# Substitutions in a minibinder modelled against a UPF0033 domain protein

The binder covered a largely helical face of its target, a UPF0033 domain-containing protein from Alphaproteobacteria, along with the adjoining loops. This surface mixed nonpolar side chains with acidic and basic ones, and the 90-residue minibinder met it with its third, fourth and fifth helices. All structures and binding outcomes came from computation, not measurement.

Target sequence: MAMTKSFRSWENNMDEPWVVHDLTGLKCPLMSIMLERKIAEKADLYIQVISDAALAEIDIPMTLKKCGYVVVDHWGQKPQYFRAEMSDFPKVDASHGCDS

Starting binder sequence: PSLPISDEIKKLFKENVKTSPGMRKMLELLSKKNGISPEEASEKVAQYFMESMYIENGGNEEQAEKEMIETIKEDPDILKDVAKLVLRLQ

In silico complex, binder last:
């Protein structure tokens, strides 16, 4: 029961509107710059970032945090997948380090 | 900070600094934040870019340099954005 319940908990959250930013084929630092630009154009509440860059595991979480997001899921390998939610504290201190 | 920065890359950076107010602004901010000269700030940006390209190209220095040069020539405005990224990593 618990194992079945836990396995499917992610499927129960699949209804949330994850806006996909597919950055596959981009290498750092260009990959990180493009992510910042996409967030600056529209800072969606729930985003999914996809990357096959060698530095993605370091640079994507760091970039997302600077842009006011909390990374809530990370899986895969070539490509890697990151899900992030806008912080619960959208105050002046979370004033979008990315600037728009 | 051990990867060599070629003379061609140094030239591209110098030309960009002359023609890009955005790059000059980012180097000024990086210089102030780290207590270094704008020239030293430019060197930090170049080193970060080259190190990133080196890792992305599987440790192939020649390919990394080639792709870095091509990227800068195709979109010189990329340099102020790399400088902004370096500034944010401080």
């Amino acid at each position: 029961m618990a194992m079945t319940k836990s396995f499917r908990s992610w499927e129960n959250n699949m209804d949330e509107p994850w806006v996909v930013h597919d950055l596959t084929g981009l290498k750092c630092p260009l990959m990180s710059i493009m992510l910042e630009r996409k967030i600056a154009e529209k800072a969606d509440l729930y985003i999914q970032v996809i990357s096959d860059a060698a530095l993605a595991e370091i640079d994507i979480p760091m970039t997302l945090k600077k842009c006011g997001y909390v990374v809530v899921d990370h899986w895969g390998q070539k490509p890697q997948y990151f899900r992030a939610e806008m912080s619960d504290f959208p105050k002046v201190d979370a004033s979008h380090g990315c600037d728009s | 900070p051990s990867l060599p920065i070629s003379d061609e890359i140094k030239k591209l950076f110098k030309e960009n600094v002359k023609t890009s107010p955005g790059m000059r602004k980012m180097l000024e901010l990086l210089s102030k934040k780290n207590g270094i000269s704008p020239e030293e700030a430019s060197e930090k940006v170049a080193q970060y870019f080259m190190e990133s390209m080196y890792i992305e190209n599987g440790g192939n220095e020649e390919q990394a340099e080639k792709e870095m040069i091509e990227t800068i020539k195709e979109d010189p405005d990329i340099l102020k954005d790399v400088a902004k990224l370096v500034l944010r990593l401080q």

Every substitution was made in the binder. Each mutant was built from and compared with the baseline, the best design up to that point.

## 1. Glu56 to Trp, Arg88 to His

Glu56, in helix 3, lay against target Lys27, Cys28, Ala53 and Ala54 and hydrogen-bonded to the backbone of target Cys28, Ala54 and Leu55. Arg88, in helix 5, contacted target Lys66 and Cys98. When Trp and His were introduced, we saw looser predicted binding.

No reliable bound structure emerged. A bulky indole cannot accept hydrogen bonds as a carboxylate does, which may explain the loss, although His88 could have contributed.

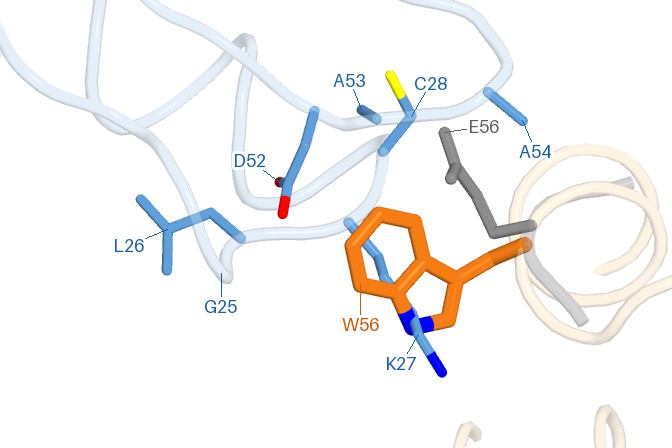
Glu56 to Trp, overlaid on the baseline pose near target Lys27, Cys28 and Ala54, with the old side chain gray, the new one orange and target residues blue. The close-ups each come from a single predicted structure, whose polar contacts are dashed; the text counts only contacts that most of the models share.

## 2. Glu56 to Ala, Leu85 to Lys

Glu56 bonded to the target's loop backbone, while Leu85, in helix 5, only grazed target Pro29, Ser32 and Glu36. With Ala and Lys in place, the binder was predicted to underperform the baseline.

Its placement was uncertain. Alanine removed the hydrogen-bonding group, a plausible cause that left the effect of Lys85 unknown.

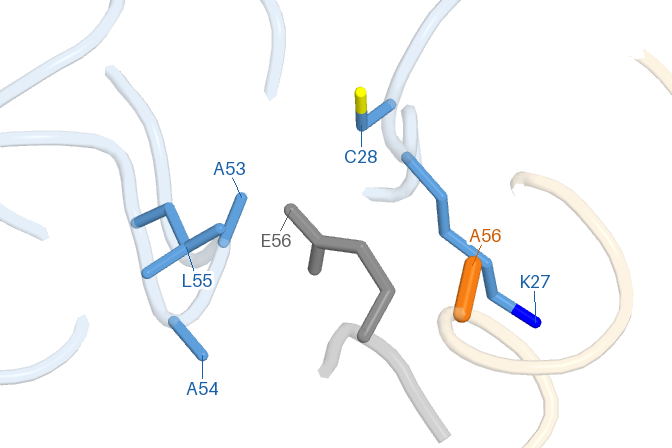
Glu56 to Ala beside target Lys27, Cys28, Ala54 and Leu55.

## 3. Ser52 to Leu, Ile55 to Met, Arg88 to Val

In helix 3, Ser52 touched target Cys28 and Ile55 touched target Leu55; Arg88 reached target Lys66 and Cys98. These substitutions likely disfavored complex formation in the model.

The binding mode was unresolved. Leu52 may have crowded the loop, but the three effects could not be separated.

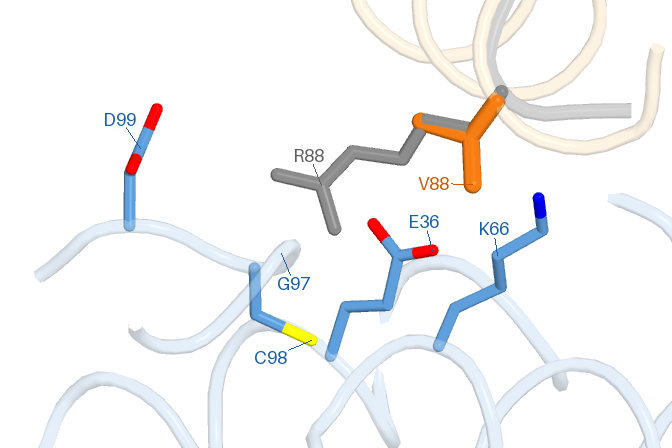
Arg88 to Val, overlaid on the baseline pose near target Glu36, Lys66 and Cys98.

## 4. Asp81 to Trp, Lys84 to Tyr

In helix 5, Asp81 rested on target Ile33 and formed a salt bridge with target Arg37, while Lys84 brushed target Asp99. The predicted consequence of the two aromatic substitutions was worse binding.

No dependable complex was obtained. Losing the charge pair and adding bulk were both possible causes.

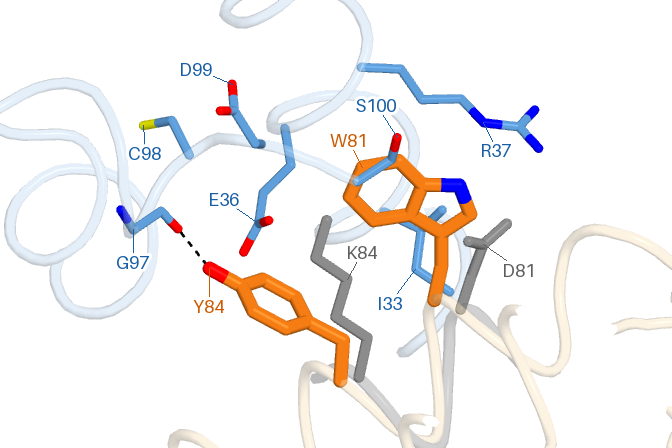
Asp81 to Trp and Lys84 to Tyr near target Ile33, Arg37 and Asp99.

## 5. Phe49 to Leu, Glu56 to Leu, Glu67 to Gln

Phe49, in helix 3, lay against target Pro29. Glu56 held the loop backbone, and Glu67, in helix 4, paired with target Lys27. In a word, the prediction for this mutant was worse.

The binder had no well-defined position. Removing two carboxylates around target Lys27 probably cost both hydrogen bonding and charge attraction.

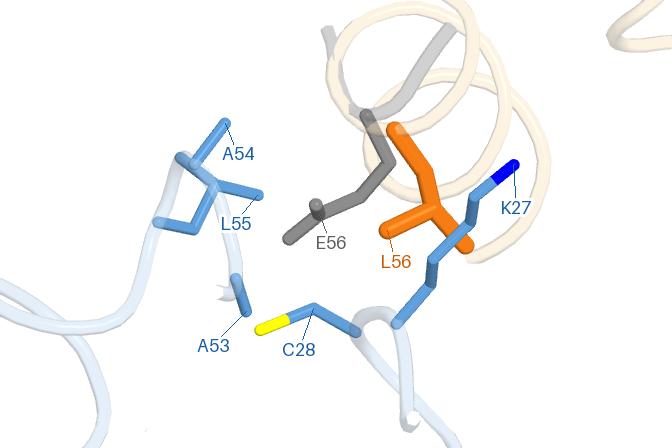
Glu56 to Leu, overlaid on the baseline pose near target Lys27, Cys28 and Ala54.

## 6. Glu56 to Ile, Ile78 to Tyr, Arg88 to Glu

Glu56 engaged the loops, Ile78 in helix 5 covered target Leu30 and Ile33, and Arg88 met target Lys66 and Cys98. Against the baseline, predicted binding was weaker.

Again the complex was poorly defined. Isoleucine could not supply the glutamate's hydrogen bonds, and Tyr78 may have overfilled its nonpolar site.

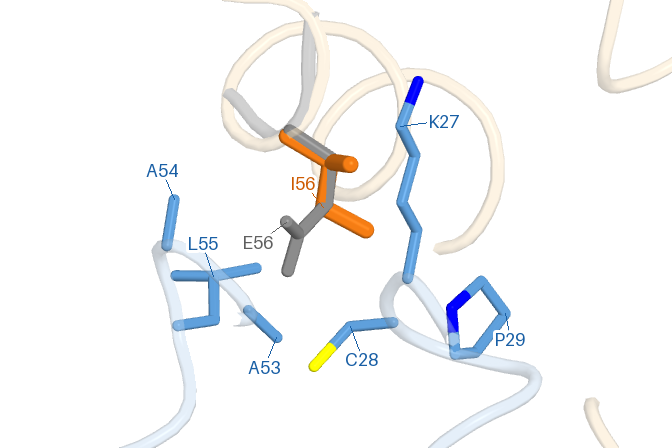
Glu56 to Ile, overlaid on the baseline pose near target Cys28, Ala54 and Leu55.

## 7. Ser52 to Pro, Asp81 to His

Ser52 adjoined target Cys28, and Asp81 contacted target Ile33 and Arg37. Introducing Pro and His gave looser predicted binding.

No trustworthy arrangement was found. Proline may have distorted helix 3, while histidine lacked the negative charge that complemented the arginine.

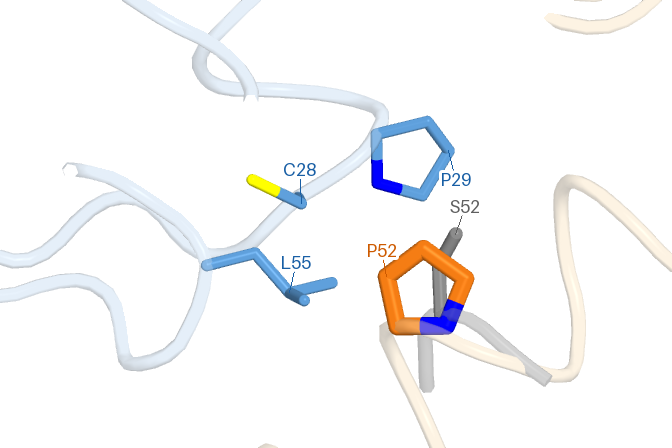
Ser52 to Pro, overlaid on the baseline pose near target Cys28, Pro29 and Leu55.

## 8. Lys84 to Arg, Leu85 to Arg

Both original residues made marginal contact, Lys84 with target Asp99 and Leu85 with target Pro29, Ser32 and Glu36. With both arginines in place, the binder was predicted to outbind the baseline by a wide margin, and it became the new baseline.

Arg85 lay against target Ser32, formed salt bridges with target Glu36 and Asp59, and hydrogen-bonded to target Thr63. Arg84 had no persistent contact. Elsewhere, binder Tyr48 now met target Pro29, and binder Thr71 met target Leu30. A long, positive side chain appeared to suit an acidic site that leucine had left unsatisfied, although neither arginine was tested alone.

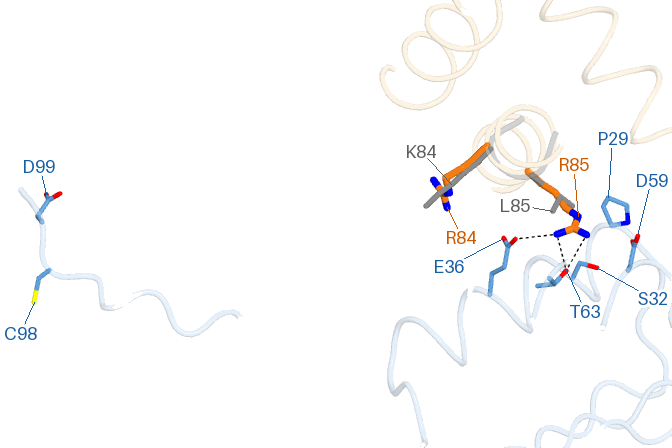
Leu85 to Arg and Lys84 to Arg near target Ser32, Glu36, Asp59 and Thr63.

## 9. Ile55 to Trp, Asp81 to Ser

Ile55 touched target Leu55, and Asp81 lay on target Ile33 while pairing with target Arg37. In the model, this combination likely disfavored complex formation.

Trp55 kept the leucine contact without gaining new partners. Ser81 still touched Ile33 but offered Arg37 only a neutral hydrogen bond, so the missing salt bridge was a plausible cost.

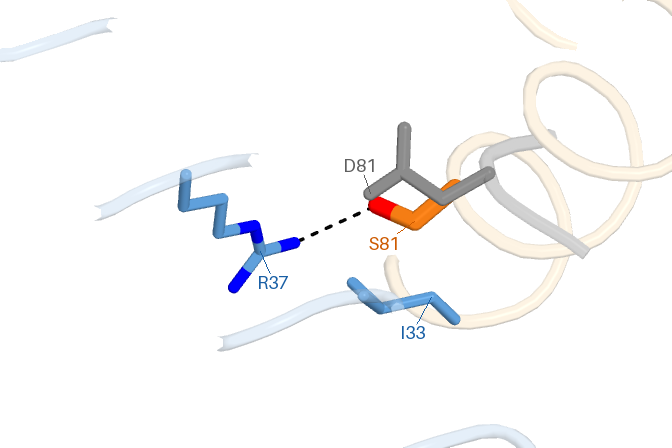
Asp81 to Ser beside target Ile33 and Arg37.

## 10. Ser52 to Leu, Glu56 to Val, Asn57 to Glu

Along helix 3, Ser52 touched target Cys28, Glu56 bonded to the loop backbone, and Asn57 hydrogen-bonded to target Lys27. The computed consequence was much worse binding.

The complex could not be placed reliably. A glutamate one position along apparently failed to replace Glu56, though Leu52 may also have interfered.

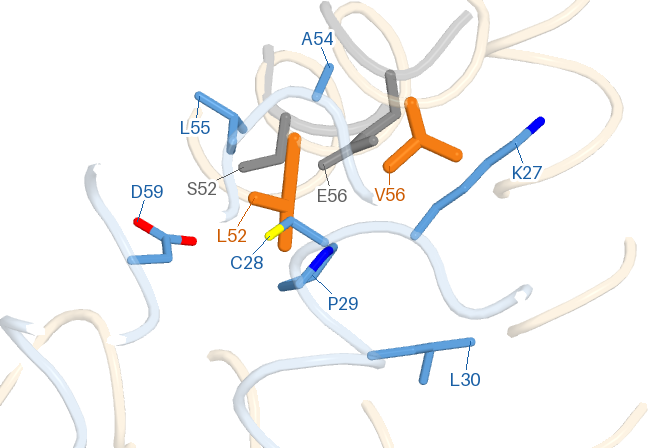
Glu56 to Val and Ser52 to Leu, overlaid on the baseline pose near target Cys28, Ala54 and Leu55.

## 11. Glu56 to Ile, Asn57 to Asp, Asp81 to Glu

Glu56 and Asn57 engaged the loop region around target Lys27, and Asp81 paired with target Arg37. Put briefly, the prediction was far worse.

No credible binding mode remained. The other two substitutions were modest in shape and placed acids near basic target residues, making the loss of Glu56 the leading suspect.

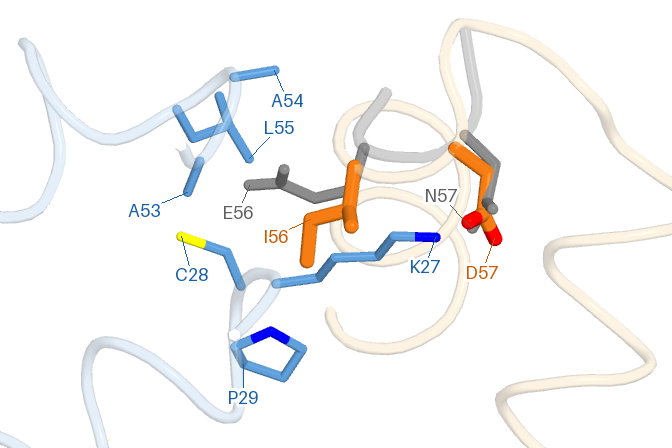
Glu56 to Ile and Asn57 to Asp, overlaid on the baseline pose near target Lys27, Cys28 and Ala54.

## 12. Phe49 to Ser, Arg88 to Tyr

Phe49 covered target Pro29. In this baseline, Arg88 formed a salt bridge with target Glu36 and hydrogen bonds with target Lys66. Relative to the baseline, predicted binding declined.

Ser49 scarcely reached Pro29, and binder Tyr48 lost its contact there, although binder Val82 gained one. Tyr88 lay against Lys66 without the former polar bonds. Binder Asp75 paired with target Arg37, while binder Arg84 approached the like-charged Lys66. Reduced aromatic cover of the proline may have outweighed the gains.

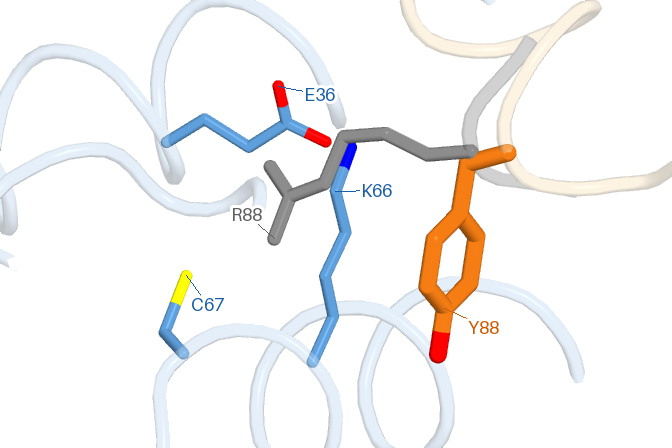
Arg88 to Tyr beside target Glu36 and Lys66.

## 13. Lys11 to Glu, Ser52 to Asn, Thr71 to Ile

Lys11, in helix 1, had no lasting target contact. Ser52 touched target Cys28, and Thr71, in helix 4, touched target Leu30. When all three substitutions were introduced, we saw much tighter predicted binding, and this mutant became the baseline.

Asn52 reached target Pro29 and Leu55 as well as Cys28, while binder Glu56 gave up its packing against Leu55. Ile71 kept the Leu30 contact, and Glu11 stayed clear of the target. Asparagine may have filled the space between the loops better, and isoleucine offered leucine a fully nonpolar partner, but neither effect was isolated.

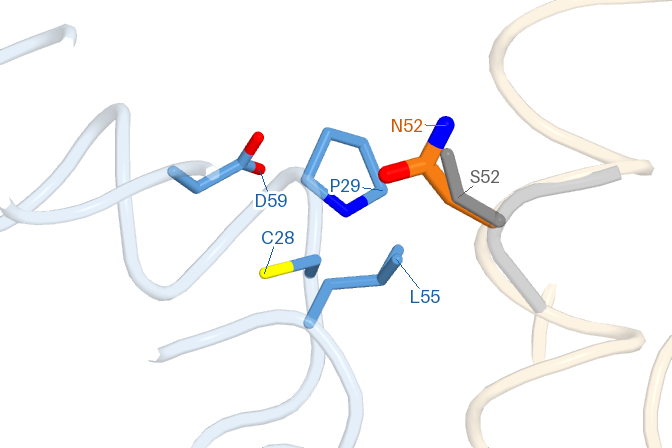
Ser52 to Asn beside target Cys28, Pro29 and Leu55.

## 14. Val82 to Tyr, Arg85 to Ser

Val82, in helix 5, sat against target Pro29 and Ile33, while Arg85 engaged target Ser32, Glu36, Asp59 and Thr63. With Tyr and Ser in place, the binder was predicted to fall far below the baseline.

Its position became uncertain. Serine lacked the reach and charge to bridge the acids, and tyrosine may have been too large for the valine's site.

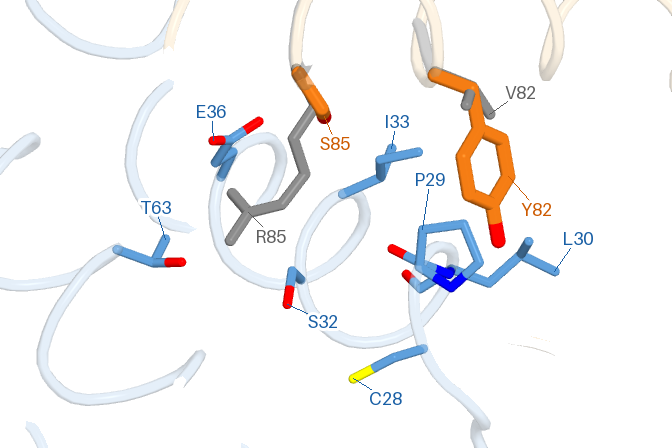
Arg85 to Ser and Val82 to Tyr, overlaid on the baseline pose near target Pro29, Ile33 and Glu36.

## 15. Lys14 to Arg, Asp77 to Ser

Neither Lys14 in helix 1 nor Asp77 in helix 5 contacted the target consistently. These substitutions likely left modelled complex formation about the same, and the baseline was kept.

The new residues also stayed out of contact, which probably explained the tolerance.

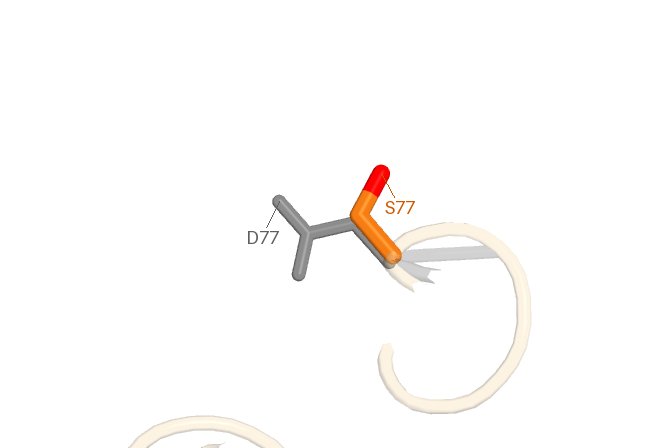
Asp77 to Ser, with no target residue close enough to be drawn.

## 16. Val17 to Tyr, Leu89 to Met

Val17, in helix 1, had no stable target contact, whereas Leu89, at the end of helix 5, rested on target Met62. The predicted consequence was worse binding.

Neither new residue held a contact. Flexible methionine may have seated less well than branched leucine, although Tyr17 could have affected the binder's fold.

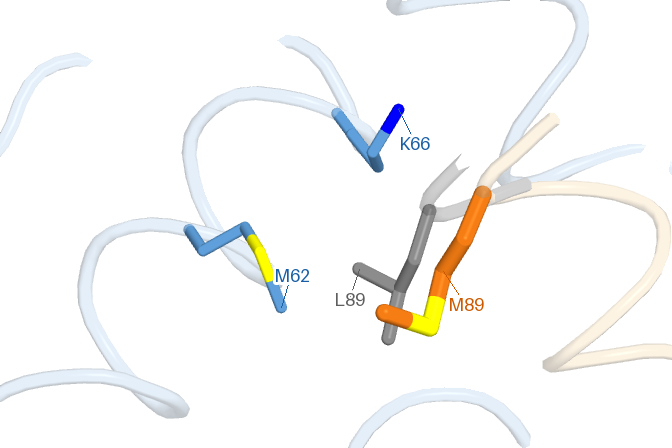
Leu89 to Met near target Met62 and Lys66.

## 17. Lys80 to Arg, Arg88 to Glu

Lys80, in helix 5, had no regular partner. Arg88 paired with target Glu36 and contacted target Lys66 and Cys98. In a word, the prediction was neutral, and the baseline stood.

Glu88 packed against Lys66 and formed a salt bridge with it, but lay near the like-charged Glu36; Arg80 similarly approached target Arg37. Flanked by opposite charges, position 88 apparently could trade one partner for the other.

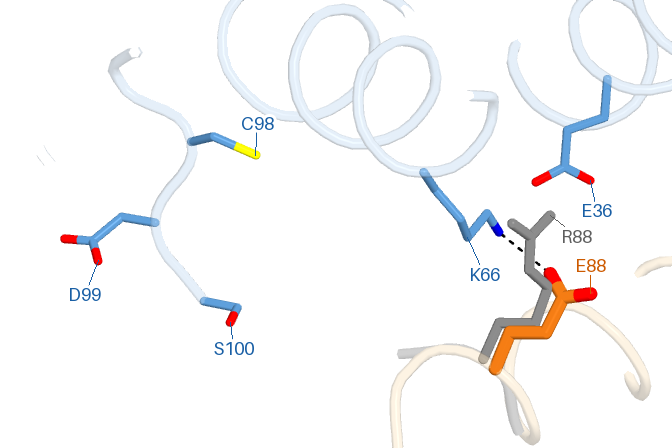
Arg88 to Glu near target Glu36, Lys66 and Cys98.

## 18. Tyr48 to Thr, Asn52 to His, Ile71 to Thr

Tyr48, in helix 3, lay on target Pro29. Asn52 touched target Cys28, Pro29 and Leu55, and Ile71 touched target Leu30. Against the baseline, predicted binding was far weaker.

No convincing complex was modelled. Thr71 had been accommodated in an earlier baseline, so lost aromatic packing or crowding by His52 probably contributed.

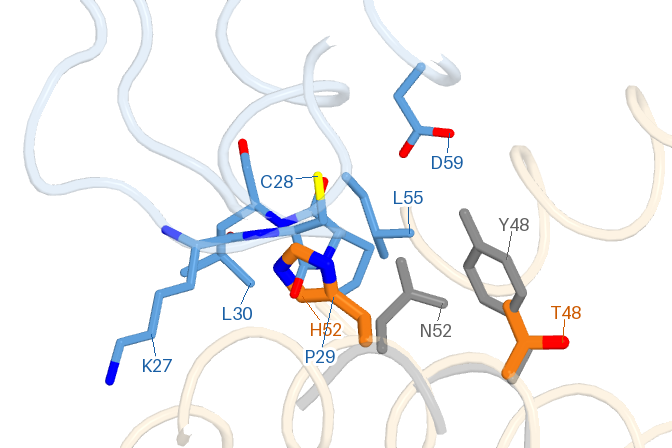
Asn52 to His and Tyr48 to Thr, overlaid on the baseline pose near target Cys28, Pro29 and Leu55.

## Final design and what the predictions favored

The best design was mutant 13, which carried Lys11 to Glu, Ser52 to Asn, Thr71 to Ile, Lys84 to Arg and Leu85 to Arg. Its interface was modelled with confidence, and its predicted binding far exceeded that of the starting design.

Final binder sequence: PSLPISDEIKELFKENVKTSPGMRKMLELLSKKNGISPEEASEKVAQYFMENMYIENGGNEEQAEKEMIEIIKEDPDILKDVARRVLRLQ

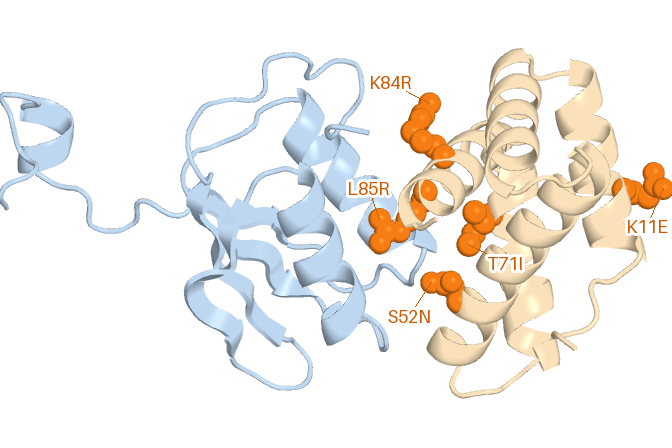
The final complex, with the target pale blue, the binder pale orange and side chains that differ from the start shown as orange spheres.

The predictions favored two polar anchors on the binder: Glu56, accepting hydrogen bonds from the target's loop backbone, and Arg85, bridging target Glu36 and Asp59. Binder Asn57 and Glu67 complemented target Lys27, and an acid at binder position 81 suited target Arg37. Position 88 tolerated either charge.

Around these, the models favored aromatics at binder positions 48 and 49 over target Pro29, a compact asparagine at 52, and branched nonpolar residues at 55, 71, 78, 82 and 89 against target Leu55, Leu30, Ile33 and Met62. Because substitutions were always combined, these individual preferences remained inferences. The predictions argued against replacing Glu56 with a nonpolar residue, shortening Arg85, removing the acid at 81, shrinking the aromatics over Pro29, or forcing large rings into positions 78, 81 and 82.